# Fitting a minibinder to a Holliday junction resolvase

A protein surface that mixes oily and polar groups poses two problems at once. A binder can gain by covering the hydrophobic side chains, but any polar group it cuts off from water needs a new partner. This site on a Holliday junction resolvase from Burkholderiales is such a surface, with tryptophan, leucine and proline lying among charged and polar residues on a helix and nearby loops.

The target sequence: MTLHISVPLKTGNGLNDREQAMARHRRVKSERAAVQWLLNGKPTPAGSVYALMVRVSPSSKGLDKDNLQGSLKAVRDQIATWLGRDDADGKTITWDYGQRPGKKGEWAVEIHLTETAQP

The starting design, a helical minibinder of 73 residues: MELSERERERYRRIFRILRSIKRELIRRGILSDREGEQFEAGVILLMAMLDNKPVNELFELYDEFEEEEEEEQ

Modelled complex:
């Protein structure tokens, strides 16, 4: 099973965002809702999963590893909620993070899910 | 987000209708509050995709218009 979706999200800059608490709460809520909607109704994989999230932004300057992971945290959390798993039965989620420059004004998170193995 | 006045009024009209439909479906018990939020988010996401705009910017605009409407009541 392989799934690819693109979510038109303007992600933040990670751990050093200067957002106020209320603005961060609204941003995280909207990011999770968009991901939830695009995953809703899709079959969840039965086995272990490789999950790649690619941050697309119009800047040629990339985020460092920690800020990249922080910028994608809301998306990762929503994928985890959709999968509804724990590791008790050997089914695992392997997370990976990428980034690429987008066109002028282009913002997105590309999500690639691959079922890697049955338990 | 930079919008022309025509674009801004288009979103205002559509979001007003969306809010009205959501509220009526909840009032009639057809949707729960949570389902109403999901319906709302789905329409806003669709508009963002069709208009080539980040969805979270449209959510911000949606909230802005809701606040304006509450002040008018």
């Amino acid at each position: 099973m392989t799934l690819h979706i693109s979510v038109p999200l303007k992600t933040g800059n990670g751990l050093n965002d200067r957002e106020q608490a209320m603005a961060r709460h609204r941003r995280v809520k909207s990011e999770r809702a968009a991901v939830q909607w695009l995953l809703n109704g899709k079959p969840t994989p039965a086995g272990s999963v490789y999950a790649l999230m690619v941050r697309v932004s119009p800047s040629s300057k990339g985020l460092d590893k920690d800020n990249l992971q922080g910028s994608l945290k809301a998306v990762r959390d929503q994928i985890a909620t959709w999968l509804g798993r724990d590791d008790a039965d050997g089914k695992t989620i392997t997370w990976d993070y990428g980034q690429r420059p987008g066109k002028k004004g282009e913002w997105a998170v590309e999500i690639h899910l691959t079922e890697t193995a049955q338990p | 987000m930079e919008l022309s006045e025509r674009e801004r009024e288009r979103y205002r009209r559509i979001f007003r209708i969306l809010r009205s439909i959501k509220r009526e479906l909840i009032r009639r018990g057809i949707l729960s509050d949570r389902e109403g939020e999901q319906f709302e988010a789905g329409v806003i996401l669709l508009m963002a995709m069709l208009d080539n705009k980040p969805v979270n910017e449209l959510f911000e605009l949606y909230d802005e218009f809701e606040e304006e409407e509450e002040e008018e009541q």

Each mutant is made from the best design so far, called the template, and compared with it. All structures and outcomes here are computed, and none has been confirmed by experiment.

1. It would seem that p.Met49Gln, p.Pro54Ile, p.Glu57Val and p.Phe59Trp together leave predicted affinity far lower. In the template, Met49 rests on the target's Pro8, Pro54 on its Lys10 and Trp107, and Phe59 on its Ser30, while Glu57 forms a salt bridge with that same lysine. The mutant cannot be placed reliably, and no single mutation can take the blame.

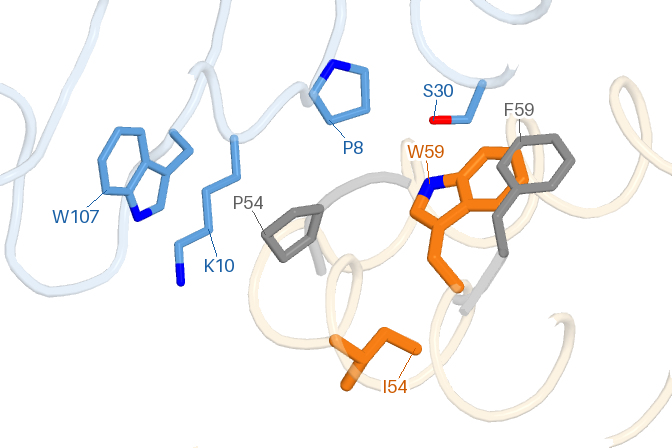
Mutations p.Phe59Trp and p.Pro54Ile overlaid on the template's pose near target Pro8, Lys10, Ser30 and Trp107, with old side chains gray, new ones orange and target residues blue. The close-ups each come from a single predicted structure, whose polar contacts are dashed; only those that persist from model to model count as bonds in the text.

2. What p.Phe59Asn does to modelled binding is improve it. On the binder's third helix, a ring lying against target Ser30 gives way to an amide that hydrogen-bonds to it, plausibly a better partner for a small polar residue. Binder Leu45 and Met49 also gain contact with target Ala34 and Leu38, respectively. This mutant becomes the template.

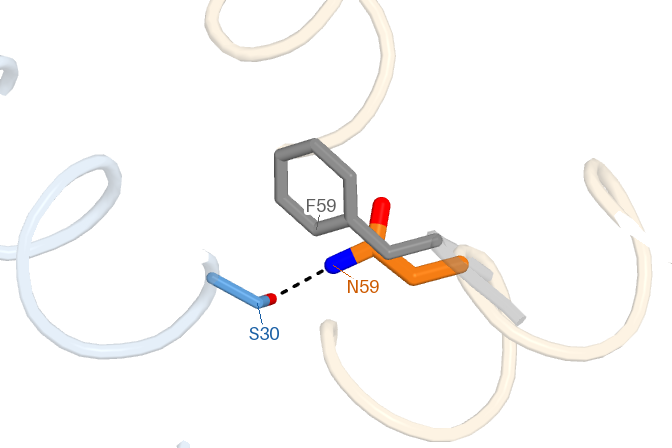
Mutation p.Phe59Asn beside target Ser30.

3. The predicted interaction between the target and the p.Gln38Phe mutant benefits greatly. This position on the binder's second helix keeps its backbone hydrogen bond to target Trp37, and the new ring adds packing against both Gln36 and Trp37. Covering the broad tryptophan side chain probably explains the gain, and the mutation is carried forward.

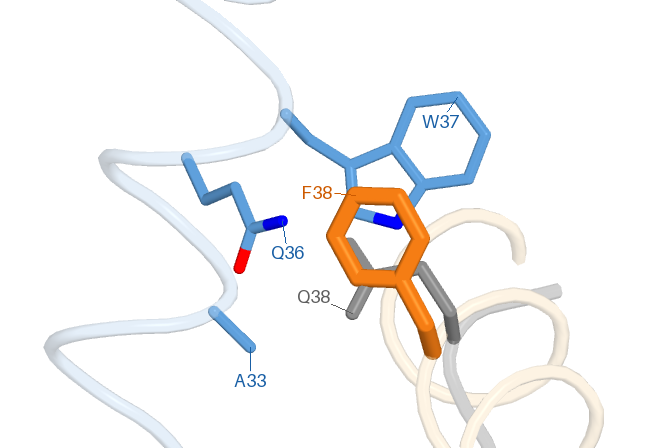
Mutation p.Gln38Phe with target Ala33, Gln36 and Trp37.

4. Through p.Ala41Ser, p.Gly42Asn, p.Leu45Glu and p.Met49Gln the second helix becomes more polar, and computed affinity falls sharply. No dependable bound structure emerges. The template's Leu45 sits among target Pro8, Ala34, Trp37 and Leu38, where burying a charge should be costly, although this mutant cannot separate that effect from the others.

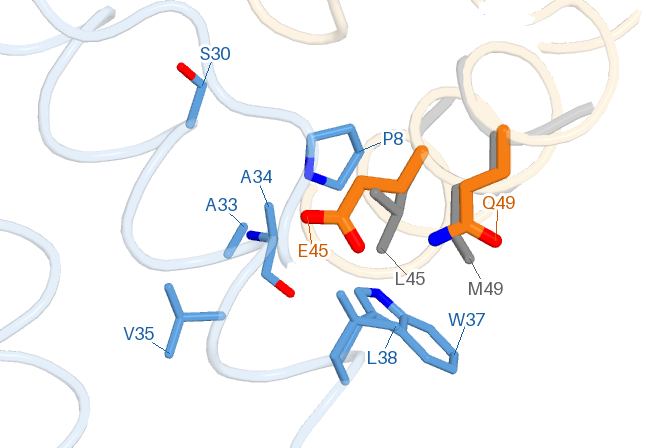
Mutations p.Leu45Glu and p.Met49Gln overlaid on the template's pose, near target Pro8, Ala34, Trp37 and Leu38.

5. It would seem that p.Lys53Tyr leaves predicted affinity about where it was. Lysine and tyrosine alike only graze target Pro8 from this binder loop, so the ring apparently finds little to cover. The template keeps its lysine.

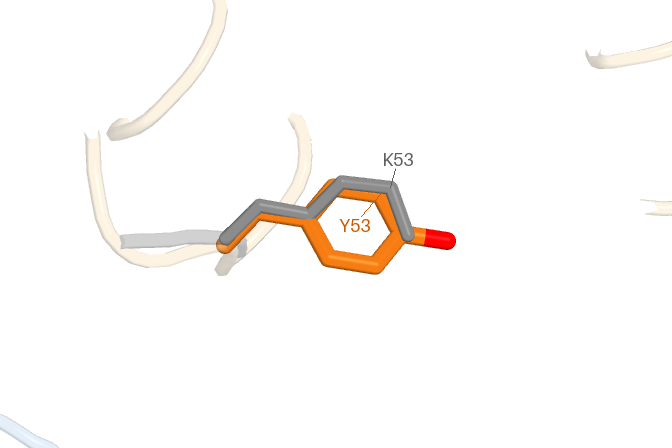
Mutation p.Lys53Tyr, with no target residue close enough to draw.

6. What p.Glu5Pro, p.Ile26Val, p.Arg34Glu and p.Val55Ala jointly do to modelled binding is improve it. The first three positions have no steady contact with the target before or after. Ala55 retains the valine's backbone-to-backbone hydrogen bond with target Pro8, and binder Asn59 gains packing against target Ser30. These contacts do not reveal which mutation helps, and all four enter the template.

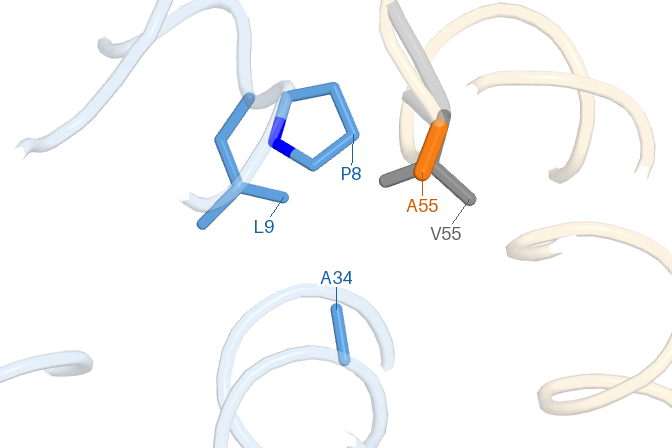
Mutation p.Val55Ala near target Pro8, Leu9 and Ala34.

7. The computed interaction between the target and the p.Ala41Ser mutant is essentially unaffected. Alanine on the second helix brushes target Ala33 and Trp37, whereas serine hydrogen-bonds to the tryptophan. The new bond may only repay the cost of taking a hydroxyl out of water. Alanine stays.

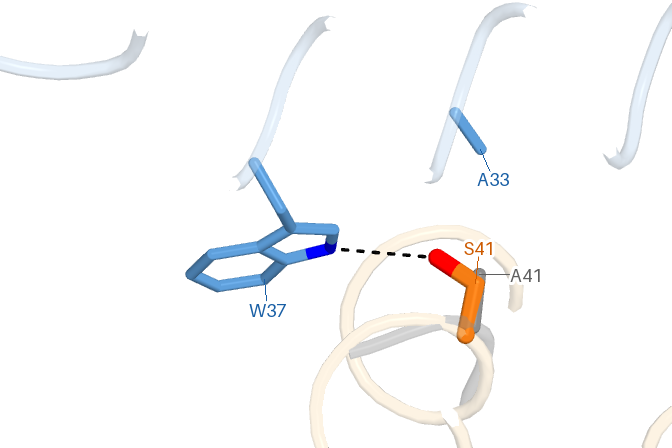
Mutation p.Ala41Ser beside target Ala33 and Trp37.

8. With p.Pro54Ala the binder's loop is modified, and predicted affinity falls steeply. Proline's packing against target Lys10 and Trp107 disappears, and the binder shifts. Its Ala55 and Asn56 lose their hydrogen bonds to the target backbone, and Asn56 leaves target Leu9. New contacts from binder Ala48, Asn56 and Glu60 to target Pro8, Trp107 and Lys10, respectively, do not compensate. The rigid proline probably holds its neighbours in register.

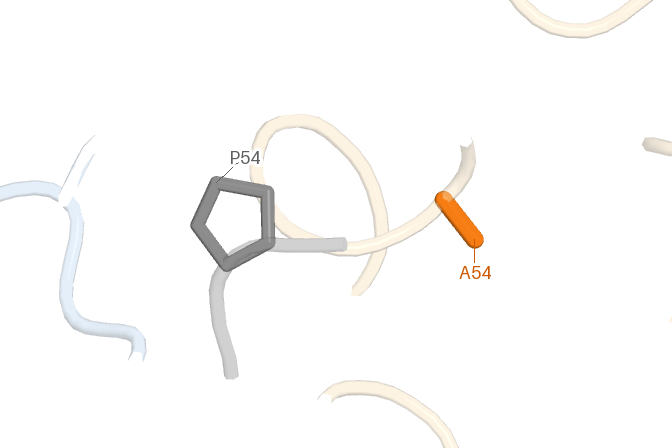
Mutation p.Pro54Ala with the old binder overlaid on the new pose and no target residue close enough to draw.

9. It would seem that p.Phe39Met leaves expected affinity much as it was. Although it adjoins Phe38 on the second helix, this position only skims target Trp37 with either side chain, which may be why the ring is dispensable. The template is unchanged.

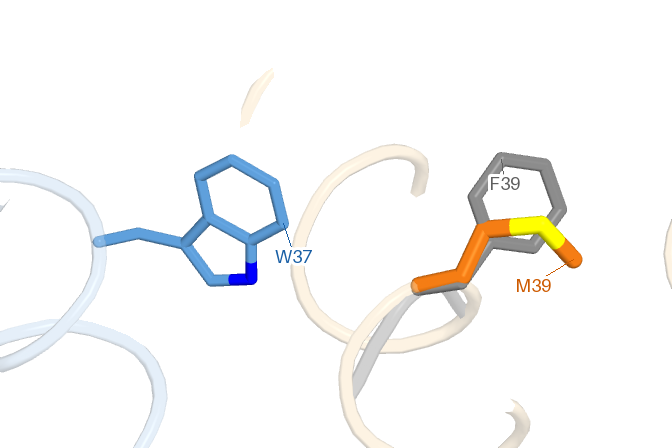
Mutation p.Phe39Met near target Trp37.

10. What p.Asn56Asp does to modelled binding is reduce it severely. Near the start of the third helix, the asparagine lies against target Leu9 and Lys10 and hydrogen-bonds to the lysine's backbone. Aspartate has nearly the same shape, yet gives no trustworthy placement. Its charged side chain cannot donate a hydrogen bond, which suggests that the amide NH₂ matters.

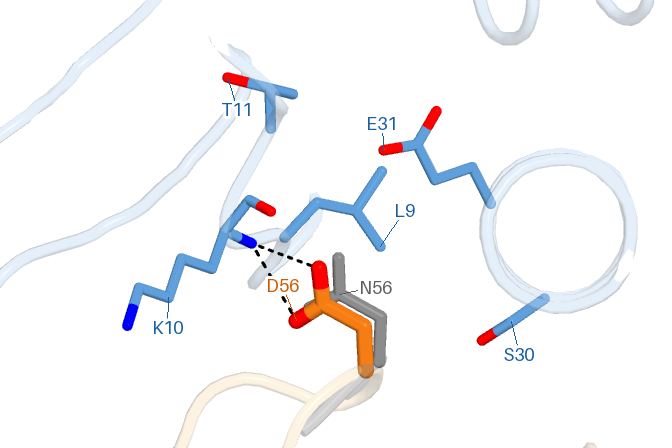
Mutation p.Asn56Asp among target Leu9, Lys10, Thr11, Ser30 and Glu31.

11. The predicted interaction between the target and the p.Gly42Val mutant suffers badly. Glycine makes only glancing contact with target Trp37, but with valine the binder finds no convincing position. The lack of a side chain probably lets the second helix approach the tryptophan, so a light contact need not mean spare room.

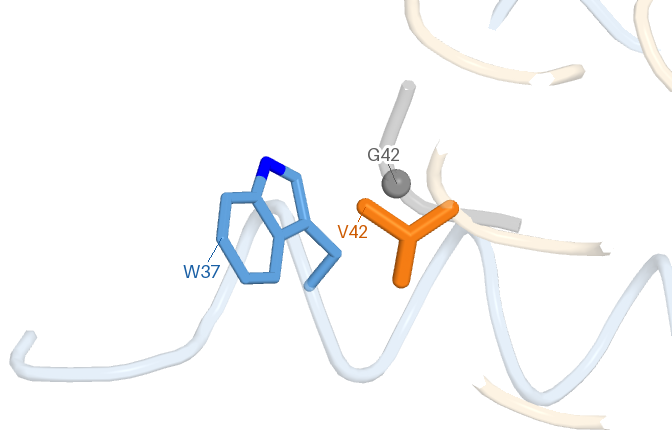
Mutation p.Gly42Val beside target Trp37.

12. Through p.Met49Tyr the second helix acquires another ring, and computed affinity holds steady. Tyrosine preserves methionine's contact with target Pro8, reaches Leu38 and hydrogen-bonds to the backbone of Ser6. The contacts do not explain why these additions bring no clear gain. Methionine remains in the template.

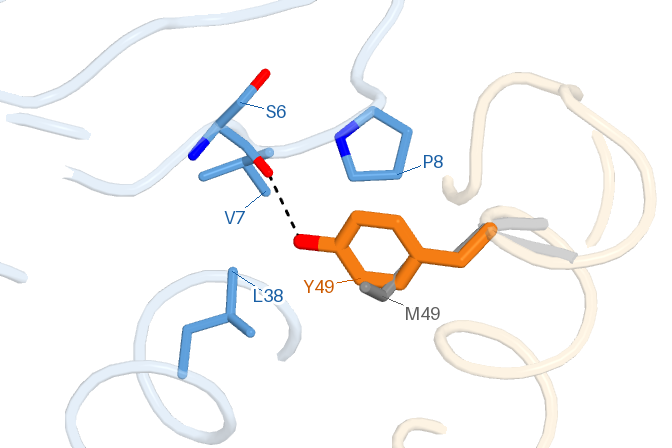
Mutation p.Met49Tyr with target Ser6, Val7, Pro8 and Leu38.

13. It would seem that p.Asp63Glu leaves predicted affinity roughly level. The longer side chain on the third helix turns a faint contact with target Arg26 into a salt bridge, but binder Asn59 loses its hydrogen bond to target Ser30. The two changes may cancel, and the mutation is not kept.

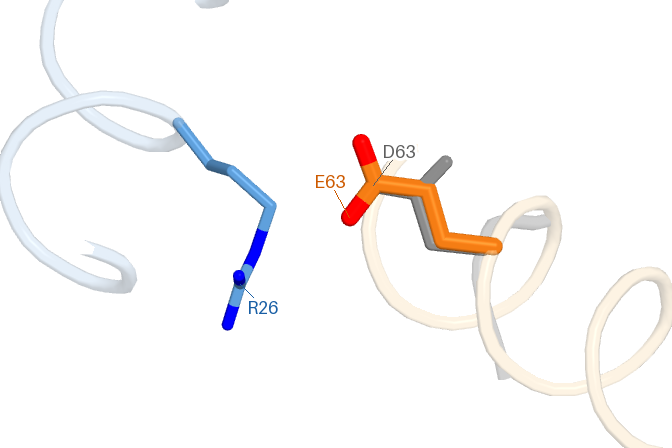
Mutation p.Asp63Glu beside target Arg26.

14. What p.Phe38Lys does to expected binding is reduce it greatly. The backbone hydrogen bond to target Trp37 survives, but the ring's packing against Ala33, Gln36 and Trp37 is gone, as is that of binder Asn59 against target Ser30. A flexible, charged chain appears to be a poor substitute for a flat hydrophobic face.

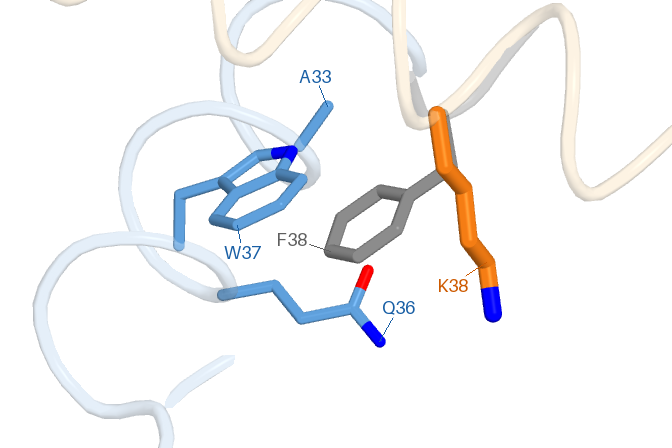
Mutation p.Phe38Lys with target Ala33, Gln36 and Trp37.

15. The modelled interaction between the target and the p.Phe38Ser mutant suffers heavily. Serine keeps the backbone hydrogen bond to target Trp37 and even adds another, but gives up the ring's packing. Glutamine, lysine and serine all trail phenylalanine here, which points to surface coverage as this position's main contribution.

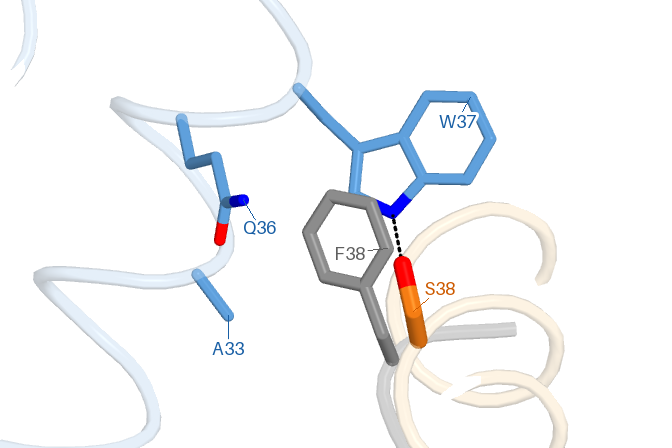
Mutation p.Phe38Ser with target Ala33, Gln36 and Trp37.

16. With p.Leu45Tyr the second helix takes on a larger side chain, and predicted affinity drops sharply. Leucine nestles among target Pro8, Ala34, Trp37 and Leu38, while the mutant has no well-defined binding arrangement. Tyrosine is probably too long and rigid for that space.

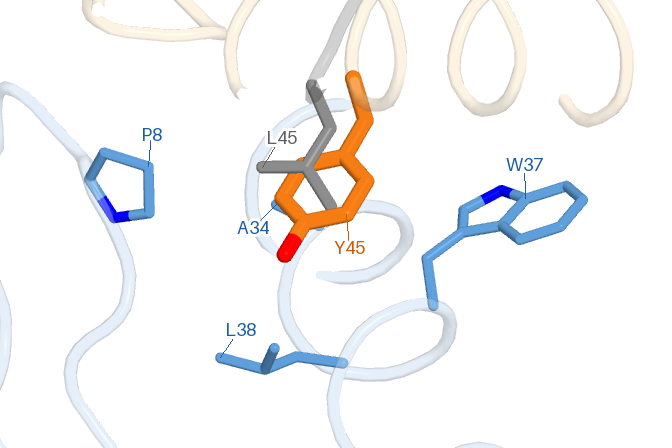
Mutation p.Leu45Tyr among target Pro8, Ala34, Trp37 and Leu38.

17. It would seem that p.Leu45Ile leaves computed affinity far lower. Isoleucine still meets target Ala34 and Trp37 but loses Pro8 and Leu38, and binder Asn59 no longer packs against target Ser30. Because the two side chains are isomers, the likely cause is shape: branching nearer the backbone changes which surfaces the residue can reach.

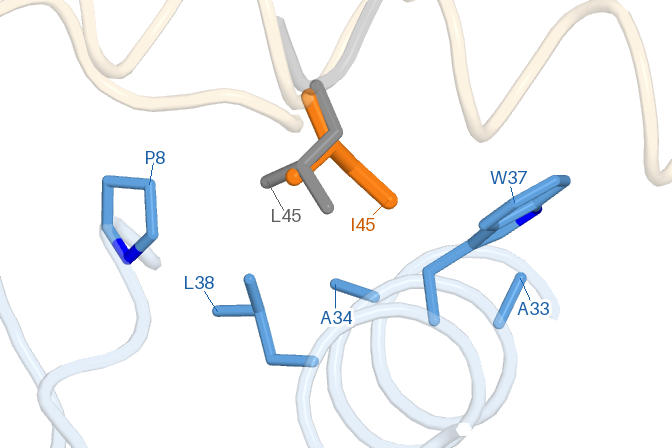
Mutation p.Leu45Ile among target Pro8, Ala33, Ala34, Trp37 and Leu38.

18. What p.Ala41Thr does to predicted binding is reduce it. Threonine replaces alanine's light contacts with packing against target Ala33 and a hydrogen bond to Trp37, so the contacts alone do not explain the loss. Since serine is tolerated, the extra methyl group may crowd the interface or suit the helix poorly.

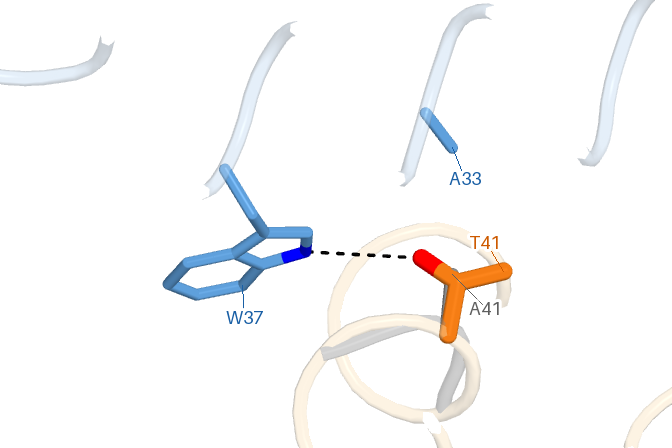
Mutation p.Ala41Thr beside target Ala33 and Trp37.

19. The modelled interaction between the target and the mutant carrying p.Gly42Ile, p.Leu45Trp, p.Pro54Phe and p.Asn59Thr suffers greatly, with no reliable complex to inspect. Bulkier residues replace the glycine beside target Trp37, the closely fitted leucine and the loop proline, while the partner of target Ser30 also changes. Earlier mutants make the first three suspect, but none is isolated here.

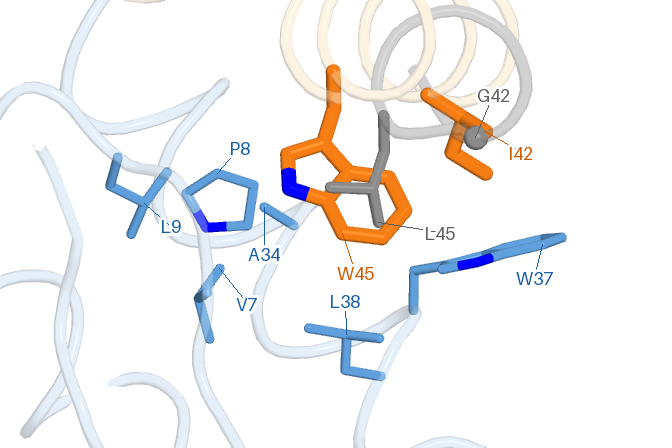
Mutations p.Leu45Trp and p.Gly42Ile near target Pro8, Ala34, Trp37 and Leu38.

The best design overall is mutant 6, which carries p.Glu5Pro, p.Ile26Val, p.Arg34Glu, p.Gln38Phe, p.Val55Ala and p.Phe59Asn. Its predicted binding is far better than that of the starting design, and its interface is modelled with confidence.

The final sequence: MELSPRERERYRRIFRILRSIKRELVRRGILSDEEGEFFEAGVILLMAMLDNKPANELNELYDEFEEEEEEEQ

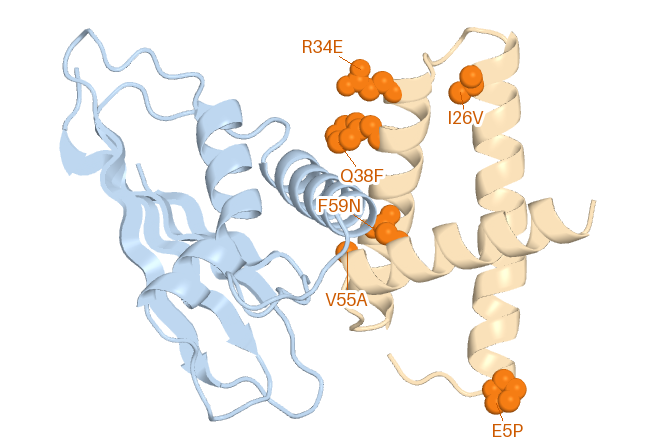
The final complex, with the target pale blue, the binder pale orange and side chains that differ from the start as orange spheres.

Against the target's helix, the predictions favor hydrophobic side chains of particular shapes. Binder position 38 does best with phenylalanine, covering target Ala33, Gln36 and Trp37. Position 45 prefers leucine, spanning target Pro8, Ala34, Trp37 and Leu38. Between them the binder should stay small, with alanine or serine at 41 and glycine at 42, while either methionine or tyrosine at 49 can cover target Pro8.

Along the target's loop, the predictions favor binder Pro54 against target Lys10 and Trp107, followed by hydrogen bonds to the target backbone from the main chain of residue 55 and from Asn56. Farther along, binder Asn59 supplies a polar partner for target Ser30. Binder Glu37 and Glu57 form salt bridges with target Lys29 and Lys10, respectively, though neither is tested alone.

The changes to avoid, by these predictions, are polar or charged replacements for the binder's Phe38, β-branched residues at 41, 42 or 45, a large ring at 45, loss of Pro54 and aspartate at 56. Extra hydrogen bonds or salt bridges at 41, 49 and 63 bring no computed gain, so preserving the close fit around target Trp37 and the bonds to the target's loop comes first.